The target was the VPS9 domain of human ankyrin repeat domain-containing protein 27.

Target sequence: ASEDAAFNKITRSLQDLQQKDIGVKPEFSFNIPRAKRELAQLNKCTSPQQKLVCLRKVVQLITQSPSQRVNLETMCADDLLSVLLYLLVKTEIPNWMANLSYIKNFRFSSLAKDELGYCLTSFEAAIEYIRQGSLSAKP

Starting minibinder sequence: SYEPLIERLAREAVGELPGVSPKEKRRAVEEAKESLRGAIRYLSRLGVEFKSGKLAFRAVLVMARNALEVVRNQ

Folding the sequences together gives this model.
Amino acid sequence: ASEDAAFNKITRSLQDLQQKDIGVKPEFSFNIPRAKRELAQLNKCTSPQQKLVCLRKVVQLITQSPSQRVNLETMCADDLLSVLLYLLVKTEIPNWMANLSYIKNFRFSSLAKDELGYCLTSFEAAIEYIRQGSLSAKP
Amino acid sequence: SYEPLIERLAREAVGELPGVSPKEKRRAVEEAKESLRGAIRYLSRLGVEFKSGKLAFRAVLVMARNALEVVRNQ
């Protein structure tokens, strides 16, 4: 509760943040609107497994290449995380810390070693980056 | 091969954790390496290249913290 209030205070202060300020490259922004809509459904998921599937879908959307485009640069892990940072700031989810705790209490040890766990780790890293005050809305 | 990078990042990330005994450190490094190995395979299936970067290291720190917790619960 208090952790979520603190996180939300930070993300609300970052609403002027632009993709370029985080380092989101234009070639990786194609599915951001779809990914944002998917992420916005997180609180409608009724189980930890459904929430993990939601997070995996978000990652799948932002890593998807348009089949009709040939000349896209290879995404690297920093590119993926920069898009996640943008999504976390722009998608208003009031209870990120509660969601993380709920998921982790369900599957902590098995999550360390499967695809759903790697997706969760990516979101956790982005959330921690934001919590530590590492993003700035203005230079 | 990714193995030298995996070794280096796991050691760096675990090394940043406070209050870790030498025995815990050795075990946590091995656990973090396994997690990172799997993460790199997953990213590769998505067409995402793993490189050492500022944001990517933050994910390795999460893996290191989780690895230490696993070691302490054994």

All structures and binding effects described here are model predictions, and experiments might show something different.

## Variant 1: A56D

A56D, early in the binder's third helix, came out far behind in the prediction. The backbone of Ala56 had hydrogen-bonded to target Asp78. Aspartate kept that bond and added contacts with target Ala77 and the Asp78 backbone, but it also set a negative charge beside the Asp78 carboxylate. That repulsion probably outweighed the additions.

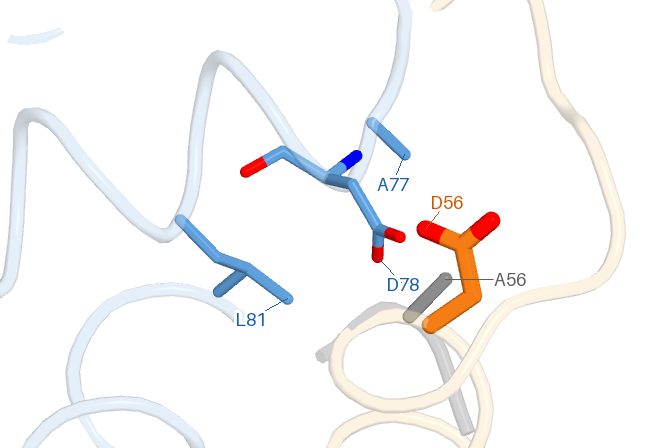
A56D beside target Ala77, Asp78 and Leu81, with the old side chain gray, the new one orange and target residues blue. Here and below, any dashes link polar atoms that lie close in one sampled model; only those that persist from model to model count as bonds in the text.

## Variant 2: Y42F

In the second helix, Y42F left predicted binding about the same. Phenylalanine lay against target Glu115, Tyr118 and Cys119 just as tyrosine had, suggesting that the hydroxyl contributed little. The parent kept Tyr42.

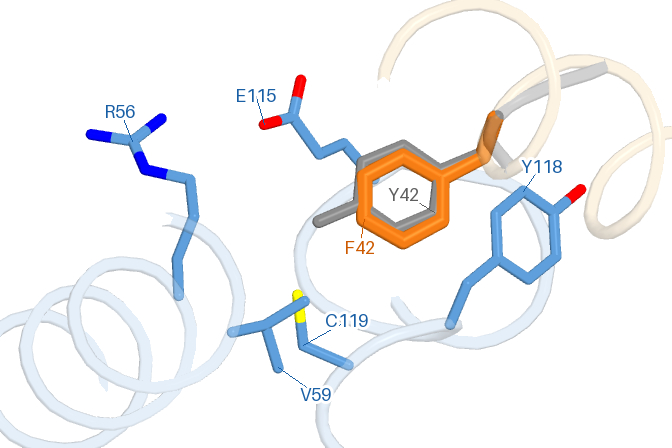
Y42F with target Glu115, Tyr118 and Cys119.

## Variant 3: V70A

V70A, near the end of the third helix, came out level with the parent in the prediction. Neither valine nor alanine made a consistent contact with the target, so there was presumably little to lose.

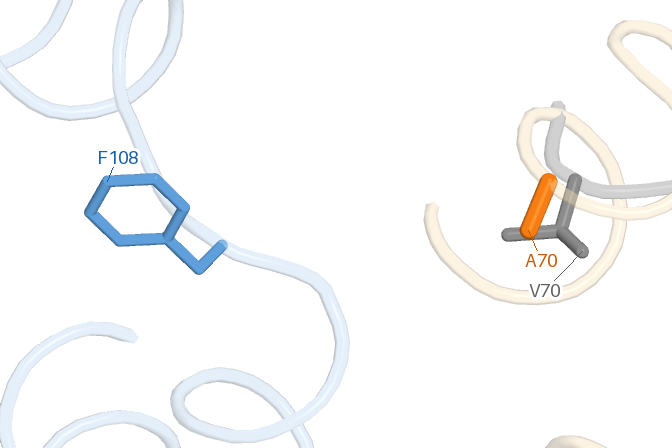
V70A shown with target Phe108.

## Variant 4: R58Q

The third-helix mutation R58Q gave neither a better nor a poorer predicted binder. Arg58 had rested on target Tyr129 and hydrogen-bonded to target Gln132. Glutamine retained only the Tyr129 contact, so the hydrogen bond appeared dispensable.

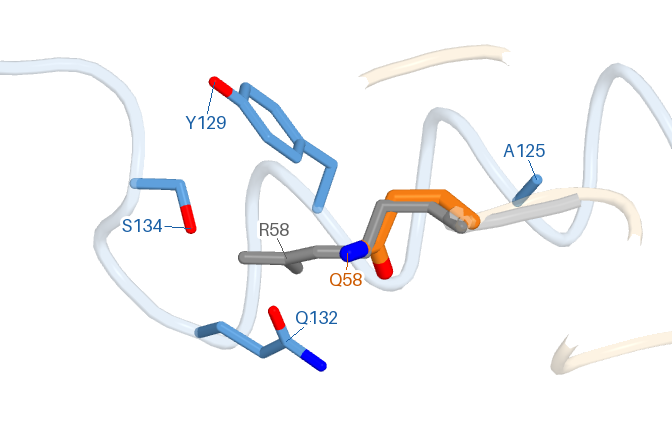
R58Q near target Tyr129 and Gln132.

## Variant 5: R58L

Leucine at the same position, R58L, also made no real difference to the prediction. It too stayed against target Tyr129 and gave up the bond to target Gln132. Charged, polar and hydrophobic side chains evidently served about equally here, and Arg58 remained.

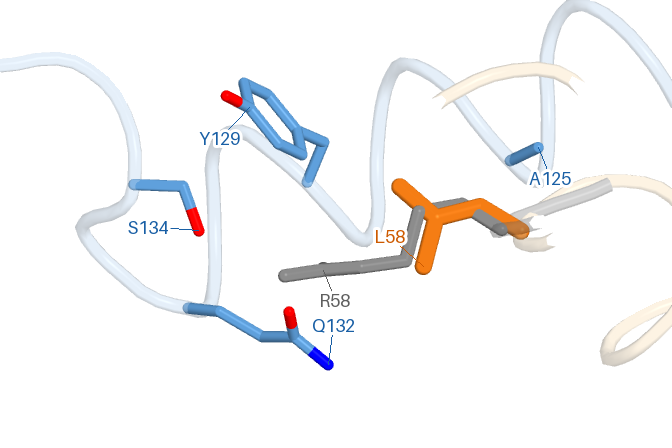
R58L near target Tyr129 and Gln132.

## Variant 6: V48A

With V48A, in the loop joining the second and third helices, predicted binding was essentially unchanged. Valine had touched target Thr63, Met75 and Cys76, whereas alanine reached only Met75. The extra packing seemed to count for little, although new contacts along the binder's second helix may have compensated.

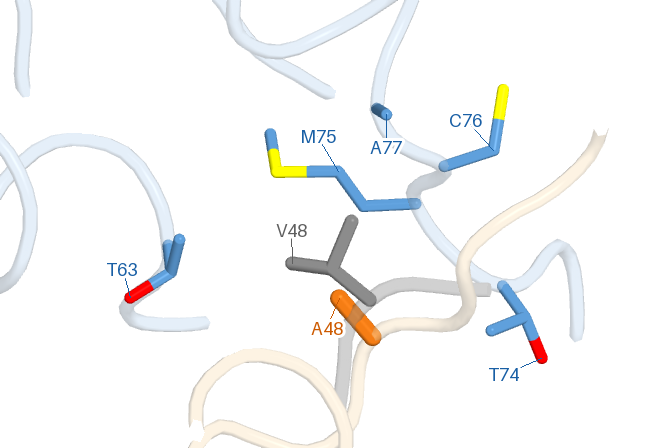
V48A beside target Thr63, Met75 and Cys76.

## Variant 7: K54N

K54N, at the start of the third helix, roughly matched the parent in the prediction. Lys54 had bonded to target Asp78 through its backbone, and asparagine did likewise. A main-chain interaction can often survive a change of side chain.

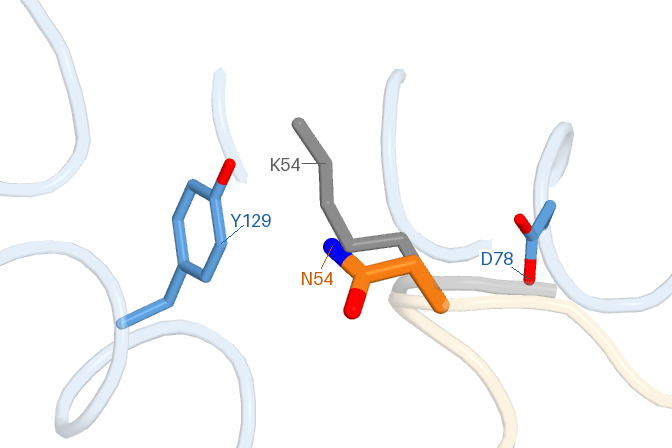
K54N with target Asp78 and Tyr129.

## Variant 8: L55N

One residue along, L55N made a far poorer predicted binder. Leu55 had nestled among target Asp78, Leu81, Ser82, Leu85 and Tyr129. Asparagine held on to Asp78 and Leu81 but lost the rest, and the backbone bond from binder Lys54 to Asp78 disappeared too. A polar amide probably filled this largely hydrophobic pocket poorly, while paying a price for shedding its water.

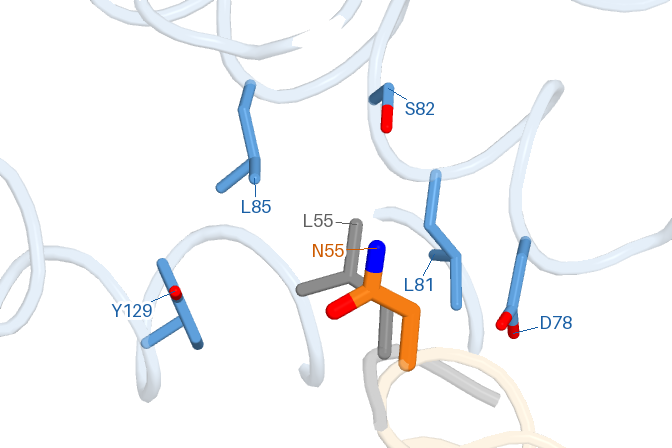
L55N among target Asp78, Leu81, Ser82, Leu85 and Tyr129.

## Variant 9: K54Y

The prediction put K54Y about even with the parent. Tyrosine preserved the backbone bond to target Asp78 and added packing against target Tyr129, without evident benefit. Together with K54N, this suggested that position 54 contributed mainly through its main chain.

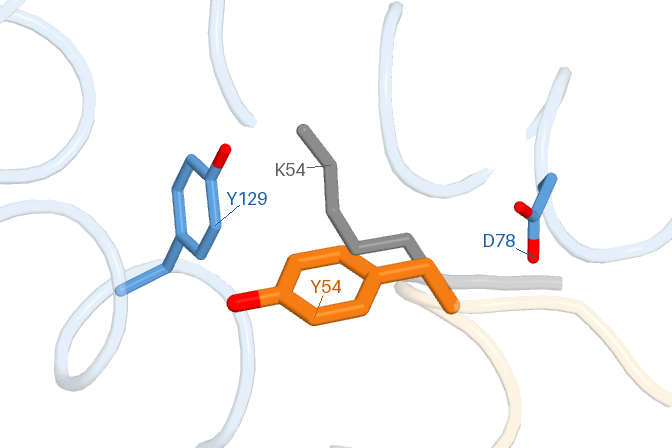
K54Y with target Asp78 and Tyr129.

## Variant 10: E49K

Reversing a loop charge with E49K had no appreciable effect on predicted binding. Glu49 had paired backbone to backbone with target Met75 and Ala77. Lysine maintained that pairing and also leaned on target Thr74 and Cys76. The charge seemed unimportant, and the starting design was still the parent.

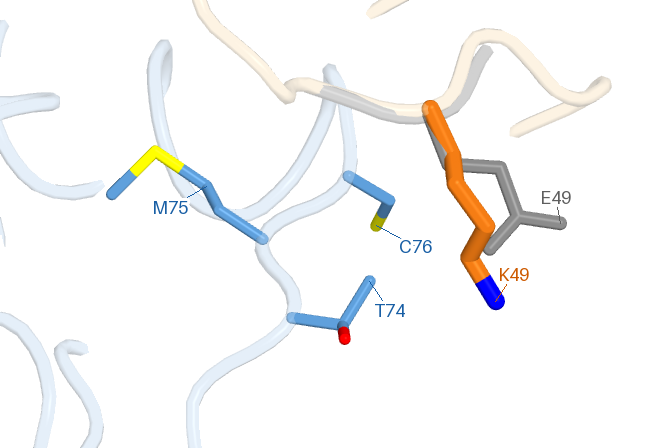
E49K alongside target Thr74, Met75 and Cys76.

## Variant 11: E69I

E69I, late in the third helix, came out slightly ahead in the prediction and became the new parent. Both side chains contacted target Phe108, but isoleucine plausibly suited that aromatic ring better than a charged glutamate did. Binder Leu43 and Met63 also met target Tyr118, though they had done so in several neutral variants.

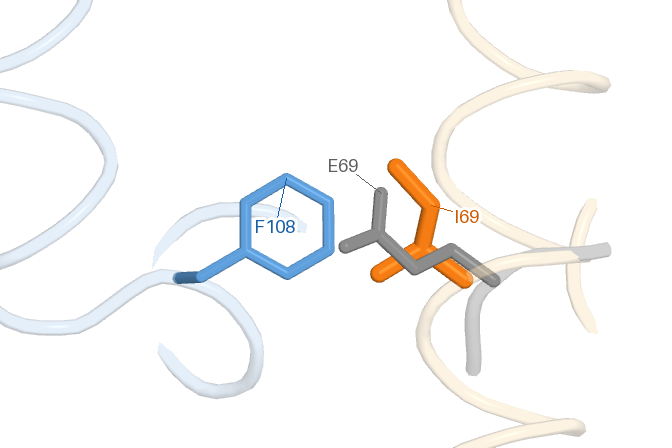
E69I next to target Phe108.

## Variant 12: Y42W

Adding Y42W gave a better predicted binder, and the mutation was carried forward with E69I. Tryptophan retained tyrosine's contacts with target Glu115, Tyr118 and Cys119 and extended to Val59, while binder Arg45 lost its salt bridge to target Glu115. The larger ring may have fitted this surface more snugly. Tyr42 had also reached Val59 in some neutral variants, however, so that contact alone did not explain the gain.

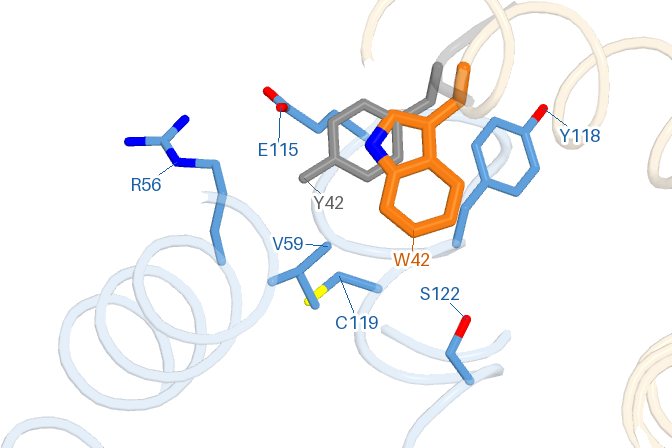
Y42W with target Val59, Glu115, Tyr118 and Cys119.

## Variant 13: G53T

G53T, in the loop just before the third helix, was on a par with the new parent in the prediction. Glycine had only grazed target Asp78, whereas threonine packed against it and formed a hydrogen bond. Such a bond replaces one to water, which may be why it brought no net advantage. Gly53 stayed.

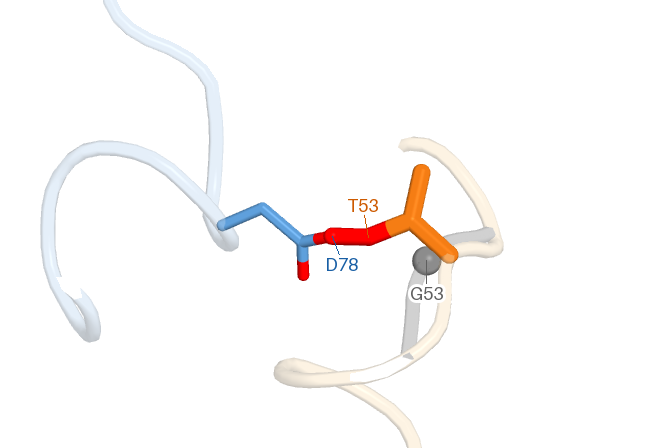
G53T beside target Asp78.

## Variant 14: L46T

Predicted binding hardly moved with L46T, at the end of the second helix. Leucine had sat against target Thr63, and the shorter threonine scarcely reached it. As with V48A, loosening the contact with Thr63 seemed to cost little.

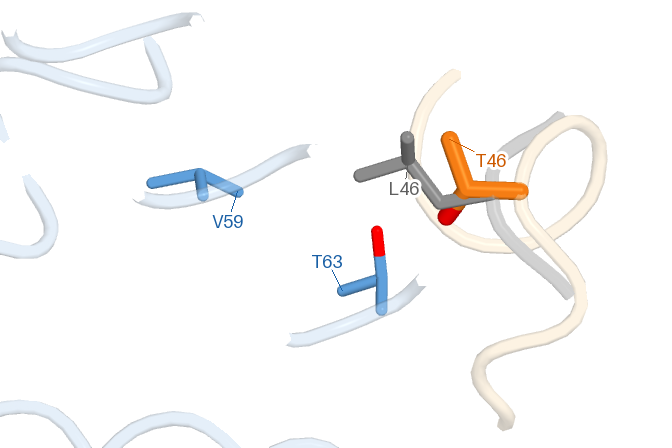
L46T near target Val59 and Thr63.

## Variant 15: N66R

N66R, in the third helix, came out neither ahead nor behind in the prediction. Asn66 had bonded to the backbone of target Ser110 and touched Leu111. Arginine instead contacted target Phe108 and Ala112, hydrogen-bonded to Thr121 and formed a salt bridge with Glu124. One set of interactions apparently substituted for the other, and Asn66 was retained.

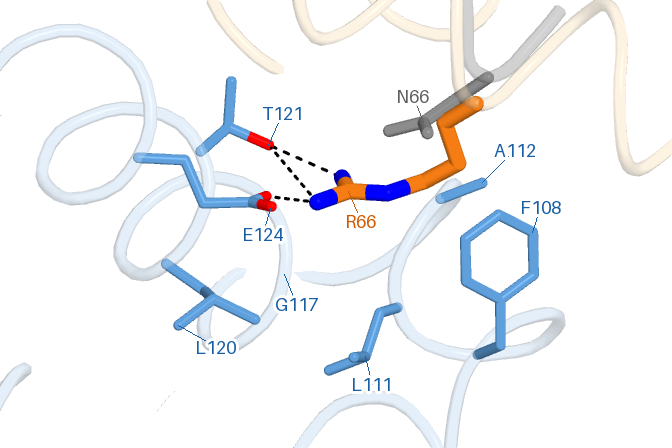
N66R among target Phe108, Leu111, Ala112, Thr121 and Glu124.

## Variant 16: A39Y

A39Y, in the second helix, produced a slightly better predicted binder and joined E69I and Y42W in the parent. Alanine had touched only target Tyr118. Tyrosine kept that contact and hydrogen-bonded to target Ser122, so the modest gain may have come from a ring that could both pack and deliver a hydroxyl to a polar partner.

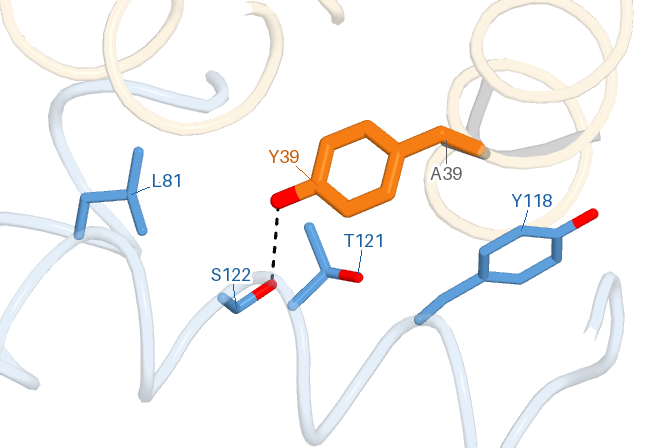
A39Y with target Tyr118, Thr121 and Ser122.

## Variant 17: S35Y

A helical turn earlier, S35Y left the prediction about where it was and was not kept. Serine had only brushed target Lys113 and Tyr118. Tyrosine packed against both and against Ala112, and hydrogen-bonded to target Thr121 and the backbones of Ala112 and Gly117. The contacts did not explain why this richer network brought no gain.

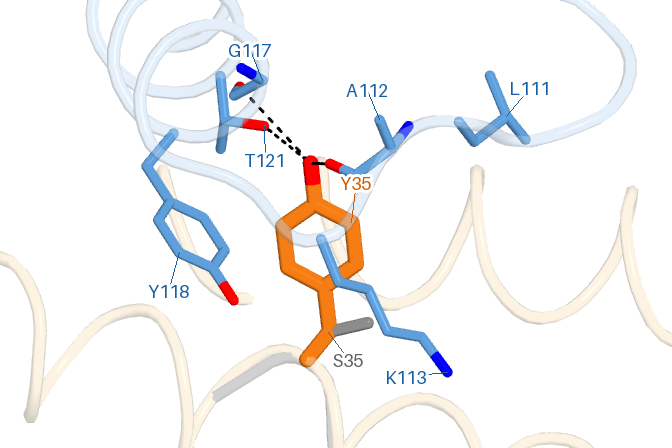
S35Y among target Ala112, Lys113, Gly117, Tyr118 and Thr121.

## Variant 18: W42M

W42M yielded a predicted binder comparable to the parent, which kept Trp42. Methionine contacted target Glu115 and Tyr118 but no longer Val59 or Cys119. At least with binder Tyr39 present, a flexible hydrophobic side chain could apparently stand in for the indole, another reason not to credit Val59 alone for tryptophan's earlier advantage.

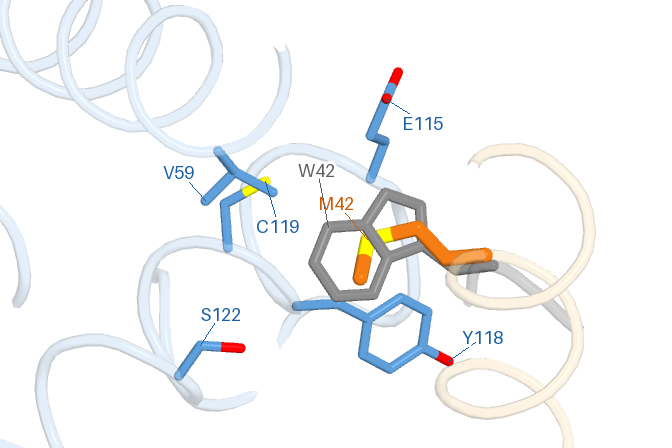
W42M with target Val59, Glu115, Tyr118 and Cys119.

## Variant 19: R58L

R58L, now made in the triple-mutant parent, again came out level in the prediction. Leucine lay against target Ala125 as well as Tyr129, but lacked arginine's bond to target Gln132. The position appeared as tolerant as before, and the mutation was not carried forward.

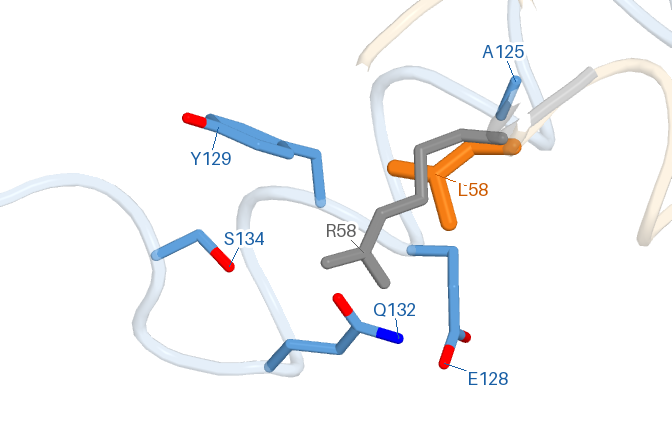
R58L near target Ala125, Tyr129 and Gln132.

## The final design and what the predictions favored

The best design combined A39Y, Y42W and E69I. It was a far better predicted binder than the starting design, and its interface was modelled with confidence.

Final sequence: SYEPLIERLAREAVGELPGVSPKEKRRAVEEAKESLRGYIRWLSRLGVEFKSGKLAFRAVLVMARNALIVVRNQ

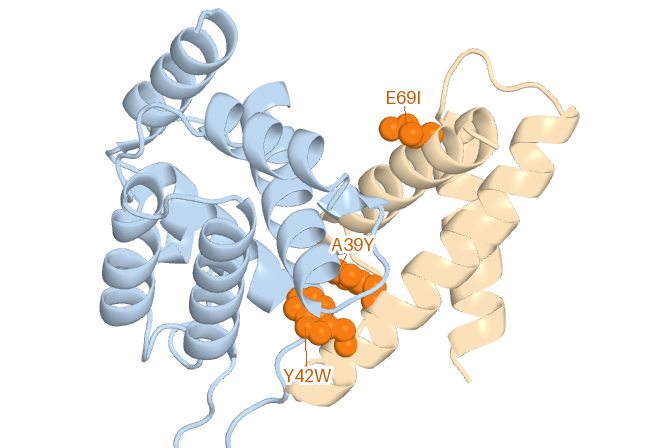
The final complex, with the target pale blue, the binder pale orange and the side chains from A39Y, Y42W and E69I as orange spheres.

Above all, the predictions favored preserving the start of the binder's third helix, where the backbones of residues 54 to 56 bonded to target Asp78. Position 55 called for a hydrophobic side chain such as leucine against target Leu81, Leu85 and Tyr129, and position 56 did well with small, uncharged alanine. Positions 49 and 54 bonded through their backbones and accepted different side chains.

The gains came from hydrophobic or aromatic side chains elsewhere. In the second helix, the predictions favored tyrosine at 39, reaching target Tyr118 and Ser122, and tryptophan at 42, with methionine about as good once Tyr39 was present. At 69 they slightly preferred isoleucine to glutamate; it lay against target Phe108 when introduced and target Leu111 in the final model.

The changes to avoid were a polar residue like asparagine at 55 and a negative charge at 56, next to target Asp78. Extra hydrogen bonds or a salt bridge from binder positions 35, 53 and 66 were tolerated, but did not by themselves improve predicted binding.